The target is the signal recognition particle 19 kDa protein from Candidatus Bathyarchaeota archaeon.

Target sequence: MRRRDEIVLWPAYFDLTKTRSQGRRVPKKLAKANPSVDDIAKALQSLNVPHRIVPDAAYPRIPYERKGMILVKKVMPKNKFIKEVAAKIESSRSISGARKT

Starting nanobody, numbered sequentially along the chain: QVQLVESGGGLVQAGGSLRLSCAASRRSLDYAQMAWFRQAPGKEREFVAKISWDGSSTTYGDSVKGRFTISRDKGKNTVYLQMDSLKPEDTAVYYCAAAEWYYNDNSESEFDYWGQGTQVTVSS

Predicted starting complex, target first:
């Protein structure tokens, strides 16, 4: 059972390949094609936000996609937080790509 | 139900090396933050090292920094502690610990699962 101060982040929230009705919750310019819980967790780690990876969870709107979810301690309003996480995912990709390691 | 099993402890001379291993019995810990703590006789349990779920972030206690190395395979539930340049003051029971929640804190209270410990004895 999820505690009241916890929120769920689903990969679909950040997924460029999904429509908003399919669960995307950020503008396409902040979205990534086929994001993973790994991508989200690395962003949360960089933001120093407590989180827990649940790798086997299925998003209810797409129950055959078992891409996992992440539980997060709520630190700000959810819609603003989701955009902050999306921006960090994109920033981390840019840094990683520039290093080419 | 959840078991962490340490191995690799023993007796070693000062200046020597040991490698500890810790394996978790549950797949749910493949994404856990893993750590080593130690407790010498008559002392409080002391943080030694921790590693993030993917191995990309490591933290060490001041007394072991530069001598000990924590590692793991990405997304695996096995963690290692390479202990080099061992000193008699490193003598302790070494405990493996795991937390499903990532916190940027080295307190033992942040870890939910603990092993039984393995004895490391460093003779002078």
């Amino acid at each position: 059972m999820r505690r009241r101060d916890e929120i769920v982040l689903w990969p679909a929230y950040f997924d460029l390949t999904k429509t908003r009705s399919q669960g995307r919750r950020v503008p396409k310019k902040l979205a990534k094609a086929n994001p993973s819980v790994d991508d989200i967790a690395k962003a949360l780690q960089s933001l120093n936000v407590p989180h827990r990876i649940v790798p086997d969870a299925a998003y209810p709107r797409i129950p055959y996609e078992r891409k996992g979810m992440i539980l997060v301690k709520k630190v700000m309003p959810k819609n603003k937080f989701i955009k902050e996480v999306a921006a960090k995912i994109e920033s981390s990709r840019s840094i990683s790509g520039a290093r080419k390691t | 139900q959840v078991q962490l099993v340490e191995s690799g402890g023993g007796l070693v001379q000062a200046g020597g090396s040991l490698r500890l291993s810790c394996a978790a019995s549950r797949r749910s810990l493949d994404y856990a933050q893993m750590a080593w703590f130690r407790q010498a006789p008559g002392k409080e349990r002391e943080f030694v090292a921790k590693i993030s779920w993917d191995g990309s972030s490591t933290t060490y206690g001041d007394s072991v920094k530069g001598r000990f190395t924590i590692s793991r395979d990405k997304g695996k539930n096995t963690v290692y502690l390479q202990m080099d340049s061992l000193k008699p003051e490193d003598t302790a029971v070494y405990y493996c610990a795991a937390a499903e929640w990532y916190y940027n804190d080295n307190s033992e209270s942040e870890f939910d699962y603990w092993g039984q410990g393995t004895q490391v004895t460093v003779s002078s």

All structures and outcomes here are computed predictions, not measurements.

## Mutant 1

Problem: What happens when the starting nanobody takes Y31F in CDR1 and Y102H in CDR3?

Solution: The pair is predicted to be roughly neutral, so the starting design remains the current lead. Phe31 keeps the tyrosine's contact with target Pro55 but loses Ile53. His102 gives up target Gln45, yet still lies against target His51 and keeps the hydrogen bond between their backbones. Retaining flat rings and that bond may be enough.

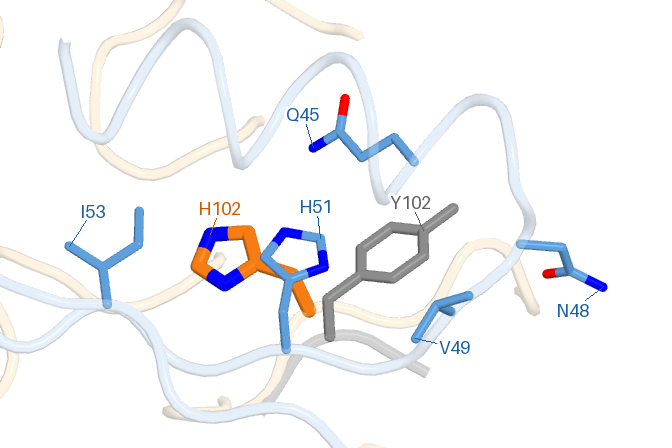
Y102H near target Gln45 and His51, with the old side chain in gray, the new one in orange and target residues in blue. In every panel, a dashed line is a polar contact in that particular model; the text counts only contacts that most of the models share.

## Mutant 2

Problem: How does the design fare with Y31R, S52Y and Y103P, one change in each CDR?

Solution: This mutant is predicted to be strongly deleterious and is dropped. In the current lead, Tyr31 rests on target Ile53 and Pro55, Ser52 grazes target Gln45, and Tyr103 covers target Pro50. The mutant cannot be placed reliably, so its contacts are unknown. Removing two rings from nonpolar surfaces is a plausible cause, but no single change can be blamed.

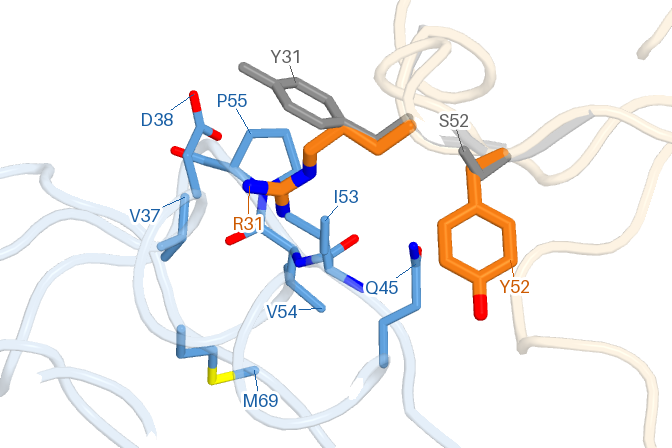
Y31R and S52Y overlaid on the earlier pose, near target Gln45, Ile53 and Pro55.

## Mutant 3

Problem: What follows from R27Y in CDR1 with Y102P and Y103V in CDR3?

Solution: The combination is predicted to be very harmful, and the current lead stands. No trustworthy binding arrangement emerges. Binder Arg27 has no stable contact to lose, whereas the two tyrosines cover target Gln45, His51 and Pro50. Proline lacks an amide hydrogen and constrains the chain, so it may also upset the backbone pairing with His51.

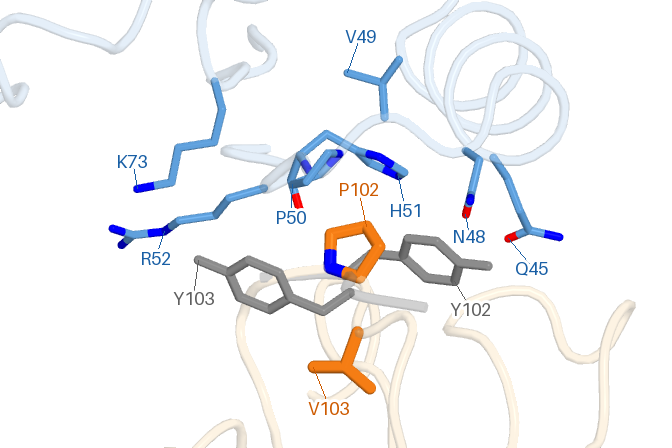
Y102P and Y103V overlaid on the earlier pose, near target Gln45, Pro50 and His51.

## Mutant 4

Problem: What is the effect of W53N in CDR2 alongside Y102A and Y103W?

Solution: These changes are predicted to be highly deleterious and are discarded. The model cannot settle where the mutant sits. Asn53 removes the ring that meets target Asp38 and Ile53, Ala102 removes the one at target Gln45 and His51, and Trp103 enlarges the one at target Pro50. Lost packing, crowding or both could be responsible.

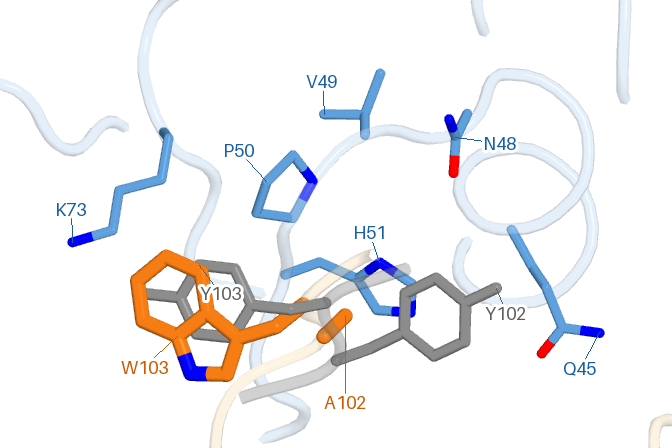
Y102A and Y103W overlaid on the earlier pose, beside target Gln45, Pro50 and His51.

## Mutant 5

Problem: How do Y31L in CDR1 and S56T in CDR2 affect the design?

Solution: Together they are predicted to be harmful, so neither is kept. The mutant's position on the target is uncertain. Binder Ser56 has no lasting contact in the current lead, which turns suspicion toward Leu31: though hydrophobic, it may fit target Ile53 and Pro55 less well than a flat ring.

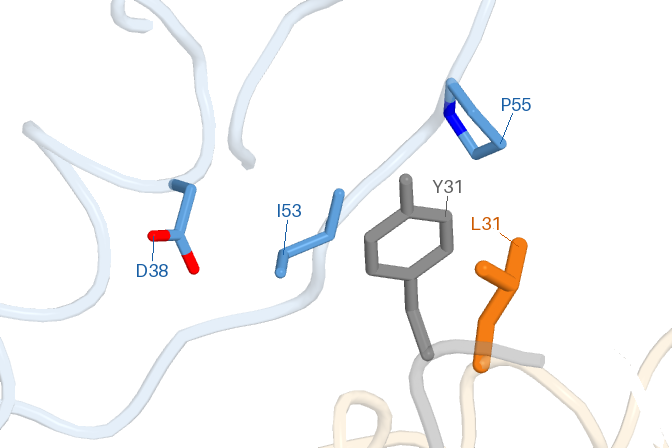
Y31L with target Asp38, Ile53 and Pro55.

## Mutant 6

Problem: What does the single CDR2 change S57N do?

Solution: It is predicted to be harmless but offers no clear gain, and Ser57 stays. Serine and asparagine both just brush target Gln45, so the longer polar side chain appears to add little.

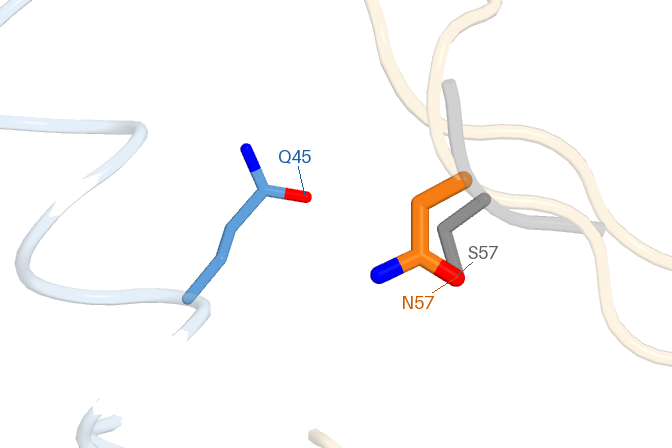
S57N beside target Gln45.

## Mutant 7

Problem: How does N104T in CDR3 compare with the current lead?

Solution: The change is predicted to be about neutral and is not adopted. Asn104 touches target Asn48 and forms a hydrogen bond with it, while Thr104 keeps only the packing. That bond seems to contribute little, perhaps because water can replace it.

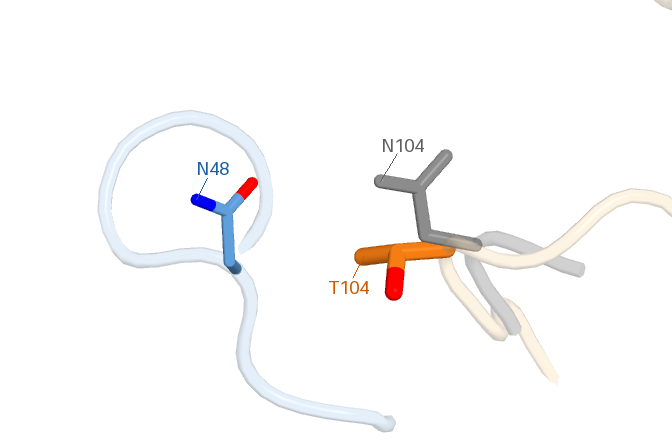
N104T beside target Asn48.

## Mutant 8

Problem: What comes of pairing W53V and S56H in CDR2?

Solution: The pair is predicted to be deleterious and is set aside. There is no dependable model of the new interface. Valine is probably too short to replace Trp53 against target Asp38 and Ile53, although an effect of the added bulk at binder position 56 cannot be excluded.

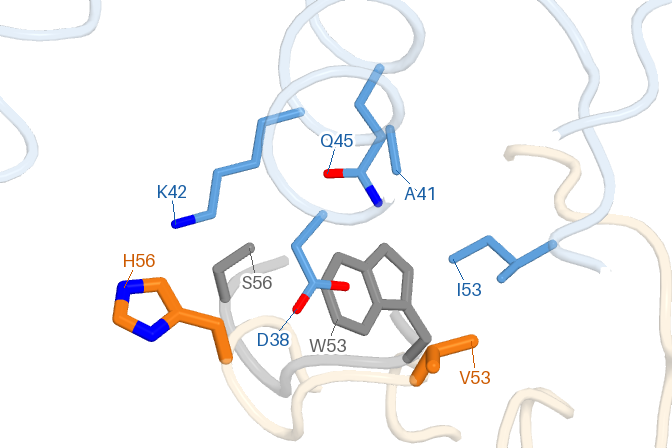
W53V and S56H with target Asp38, Lys42 and Ile53.

## Mutant 9

Problem: What happens when CDR3 receives E100R and N104P?

Solution: This mutant is predicted to be beneficial and becomes the current lead. Glu100 forms a salt bridge with target Arg52, whereas Arg100 keeps the packing but brings two positive charges close together. Pro104 stays against target Asn48 without the hydrogen bond. These contacts do not explain the gain. Arginines can stack, and proline may steady the loop, but neither change is tested alone.

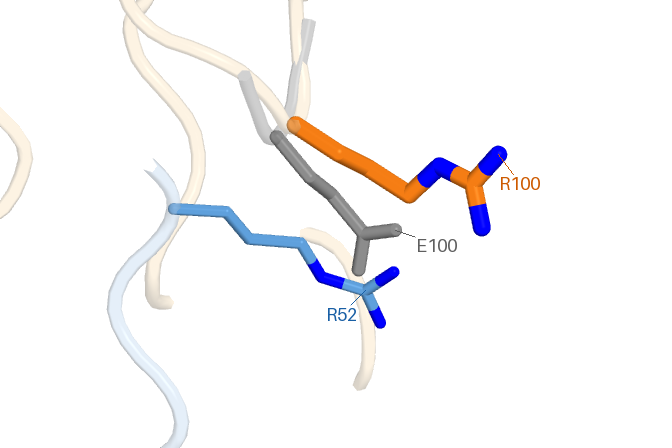
E100R beside target Arg52.

## Mutant 10

Problem: How does the current lead respond to Y31K in CDR1 with Y102L and P104V in CDR3?

Solution: The set is predicted to be severely harmful and is rejected. The mutant finds no convincing placement. It lacks the Tyr31 ring at target Pro55 and the Tyr102 ring at target Gln45 and His51, and has a less constrained residue where Pro104 meets target Asn48. Lost aromatic packing would fit the earlier results, though the three effects cannot be separated.

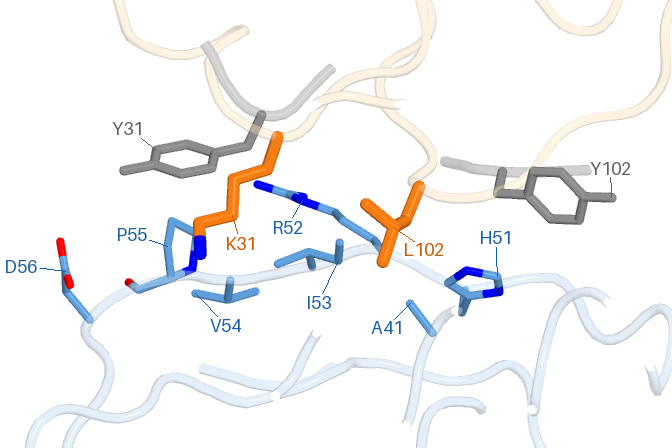
Y31K and Y102L overlaid on the earlier pose, near target His51, Ile53 and Pro55.

## Mutant 11

Problem: What is the result of S57E in CDR2 together with Y103F in CDR3?

Solution: The two are predicted to be strongly deleterious, leaving the current lead in place. Before the changes, Ser57 lightly touches target Gln45 and Tyr103 lies on target Pro50; afterward, the arrangement is too uncertain to read. Phenylalanine should be able to cover a proline, so the contacts offer no clear explanation. Either the missing hydroxyl or the larger, charged glutamate could matter.

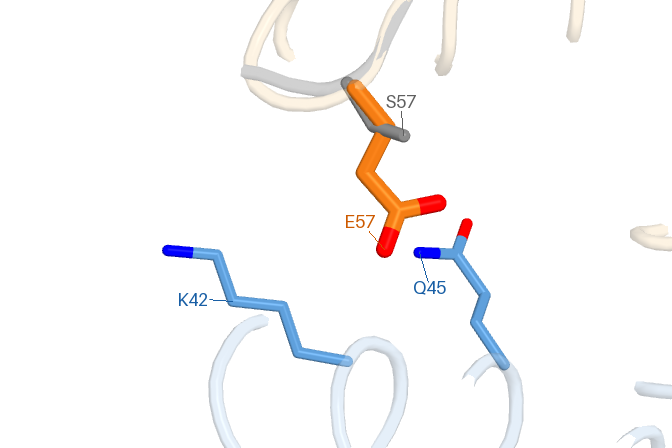
S57E overlaid on the earlier pose, near target Lys42 and Gln45.

## Mutant 12

Problem: What does W53Y in CDR2 do by itself?

Solution: It is predicted to be essentially neutral and is not carried forward here. In the current lead, Trp53 rests only on target Ile53. Tyr53 keeps that contact, adds packing against target Asp38 and forms a hydrogen bond with it. The new bond may simply offset the smaller ring.

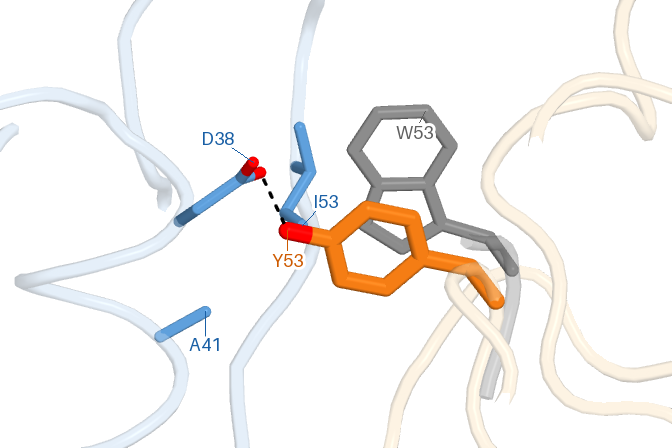
W53Y with target Asp38, Ala41 and Ile53.

## Mutant 13

Problem: What if S52Y and W53Y in CDR2 are combined with S107P in CDR3?

Solution: The trio is predicted to be helpful, and all three enter the current lead. Where Ser52 has no stable contact, Tyr52 reaches target Gln45 and His51, with hydrogen bonds to His51 and the backbone of target Ala41. Tyr53 bonds to target Asp38 and lies against it, Ala41 and Ile53. Neither Ser107 nor Pro107 engages the target.

Since W53Y alone is neutral, Tyr52 is the likeliest contributor, its ring and hydroxyl spanning a target helix and strand. Cooperation with Tyr53 or a loop effect from Pro107 remains possible.

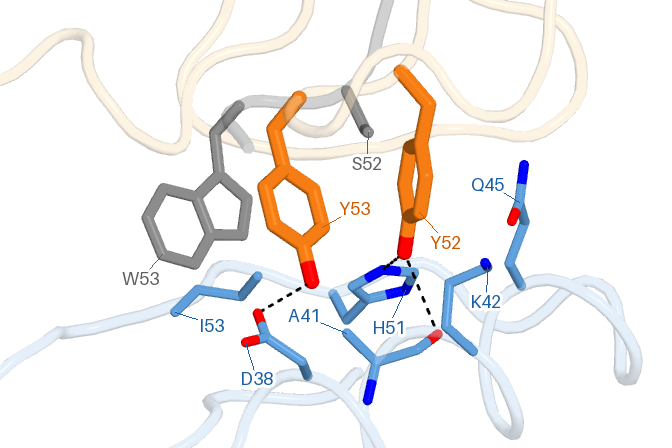
S52Y and W53Y with target Asp38, Ala41, Gln45, His51 and Ile53.

## Mutant 14

Problem: How does S56R in CDR2 fare?

Solution: This change is predicted to be more or less neutral, so Ser56 is retained. The serine only skims target Lys42. Arg56 puts a positive charge near that lysine, and the salt bridge from binder Asp54 to Lys42 disappears. The lack of a clear penalty suggests that this bridge is not essential.

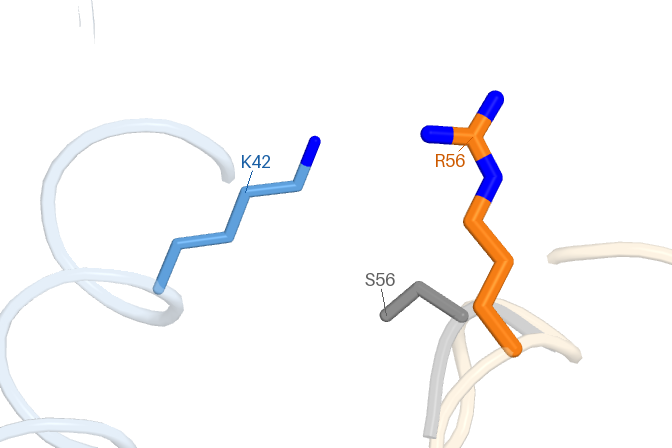
S56R beside target Lys42.

## Mutant 15

Problem: What is the effect of E110H in CDR3?

Solution: It is predicted to be beneficial and joins the current lead. The gain belongs to this one change, but contacts do not account for it, as neither Glu110 nor His110 consistently touches the target. Removing a negative charge might alter the loop's preferred shape.

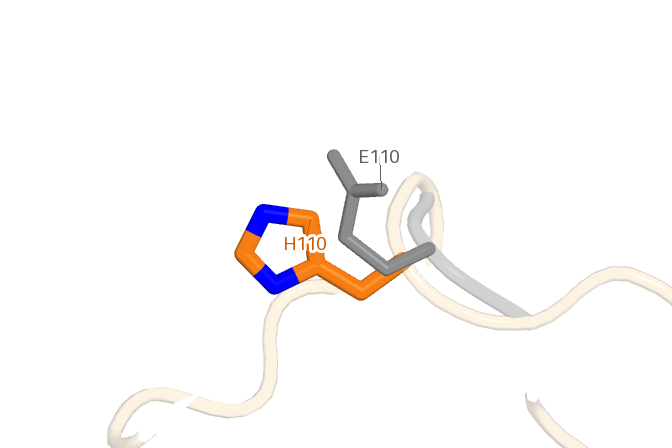
E110H, with no target residue close enough to be drawn.

## Mutant 16

Problem: What follows from Y53R in CDR2 and Y103D in CDR3?

Solution: The mutant is predicted to be very harmful and is not kept. Arg53 forms a salt bridge with target Asp38 and still meets Ile53, but loses the tyrosine's packing on Asp38 and Ala41. Asp103 hardly reaches target Pro50, which binder Pro104 now contacts. Elsewhere, Tyr31 leaves target Ile53 and Pro55, and Ser57 loses a hydrogen bond to target Gln45. A new charge pair apparently cannot make up for so much lost ring packing.

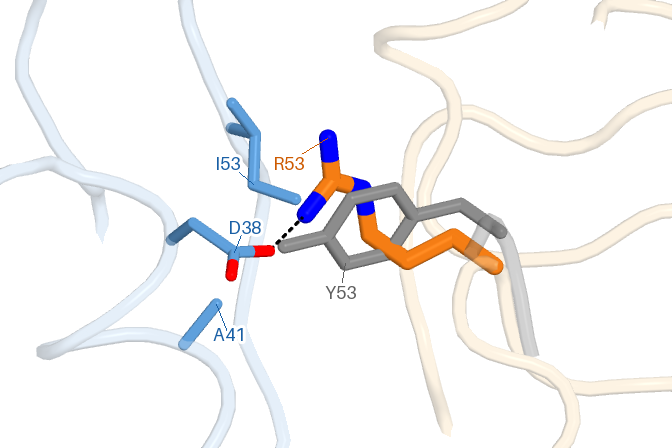
Y53R with target Asp38, Ala41 and Ile53.

## Mutant 17

Problem: How do Y52S in CDR2 and R100T in CDR3 affect the current lead?

Solution: They are predicted to be highly deleterious, and both are discarded. Ser52 loses the tyrosine's hold on target Ala41, Gln45 and His51. Its neighbors suffer too: Tyr53 parts from target Asp38, and Asp54 from target Lys42. Thr100 still touches target Arg52, now without a like charge, and Pro104 gains target Val49. The losses cluster in CDR2, suggesting that Tyr52 anchors that loop, although R100T may share the blame.

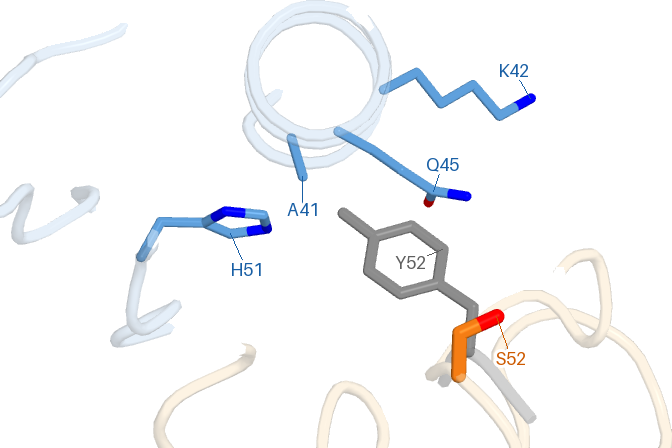
Y52S with target Ala41, Lys42, Gln45 and His51.

## Mutant 18

Problem: What happens with Y31F, Y53F and Y103S, which replace a tyrosine in each CDR?

Solution: This combination is predicted to be severely harmful, so the current lead is unchanged. Phe31 no longer holds target Ile53 or Pro55. Phe53 preserves the packing on target Asp38, Ala41 and Ile53 but has no hydroxyl to bond with Asp38. Ser103 loses target Pro50. Y31F is tolerated in mutant 1, which points toward the other two changes without isolating either.

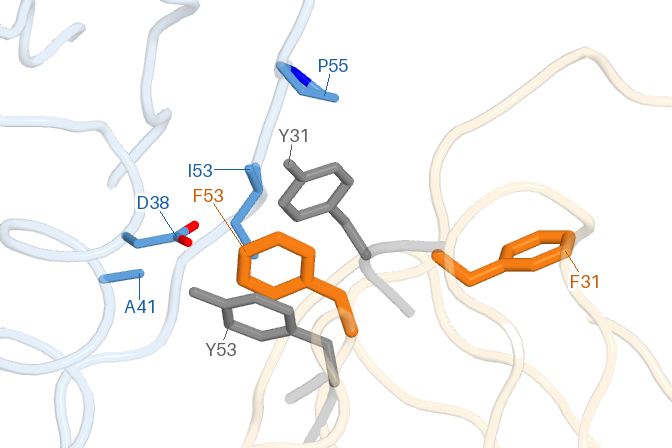
Y31F and Y53F with target Asp38, Ala41, Ile53 and Pro55.

## What the predictions favor

The best design overall is mutant 15, which carries S52Y, W53Y, E100R, N104P, S107P and E110H. It is predicted to be far better than the start, and its interface is modelled with confidence.

Final sequence: QVQLVESGGGLVQAGGSLRLSCAASRRSLDYAQMAWFRQAPGKEREFVAKIYYDGSSTTYGDSVKGRFTISRDKGKNTVYLQMDSLKPEDTAVYYCAAARWYYPDNPESHFDYWGQGTQVTVSS

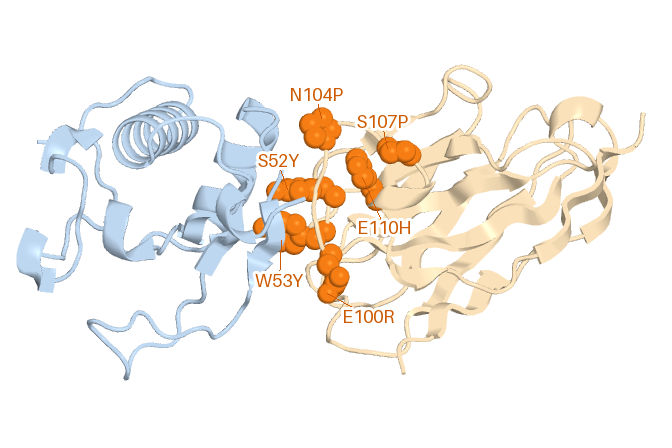
The whole final complex, with the target in pale blue, the binder in pale orange and side chains that differ from the start as orange spheres.

The predictions favor aromatic side chains spread over the target's Pro50 to Pro55 stretch and the neighboring helix. In CDR3, Trp101 contacts target Glu6, Pro50 to Arg52 and Leu71 to Lys73; it looks central, though it is never varied. Tyr102 pairs its backbone with target His51, and histidine appears acceptable in its place. Tyr103 covers target Pro50, and every mutant replacing it fares much worse, always with other changes present. In CDR1, a ring at position 31 seems to suit target Pro55.

In CDR2, the favored pair is Tyr52 and Tyr53, which combine packing with hydrogen bonds to target Ala41, His51 and Asp38. Arg100 with Pro104 is also favored, as is His110, for reasons the contacts do not reveal.

Some polar contacts look dispensable, including the hydrogen bond to target Asn48 and the salt bridges to target Lys42 and Arg52, so charge matching alone is a poor guide here. The predictions argue most consistently against combinations that trade the rings at binder positions 31, 52, 53, 102 and 103 for small, aliphatic or charged side chains, or for proline.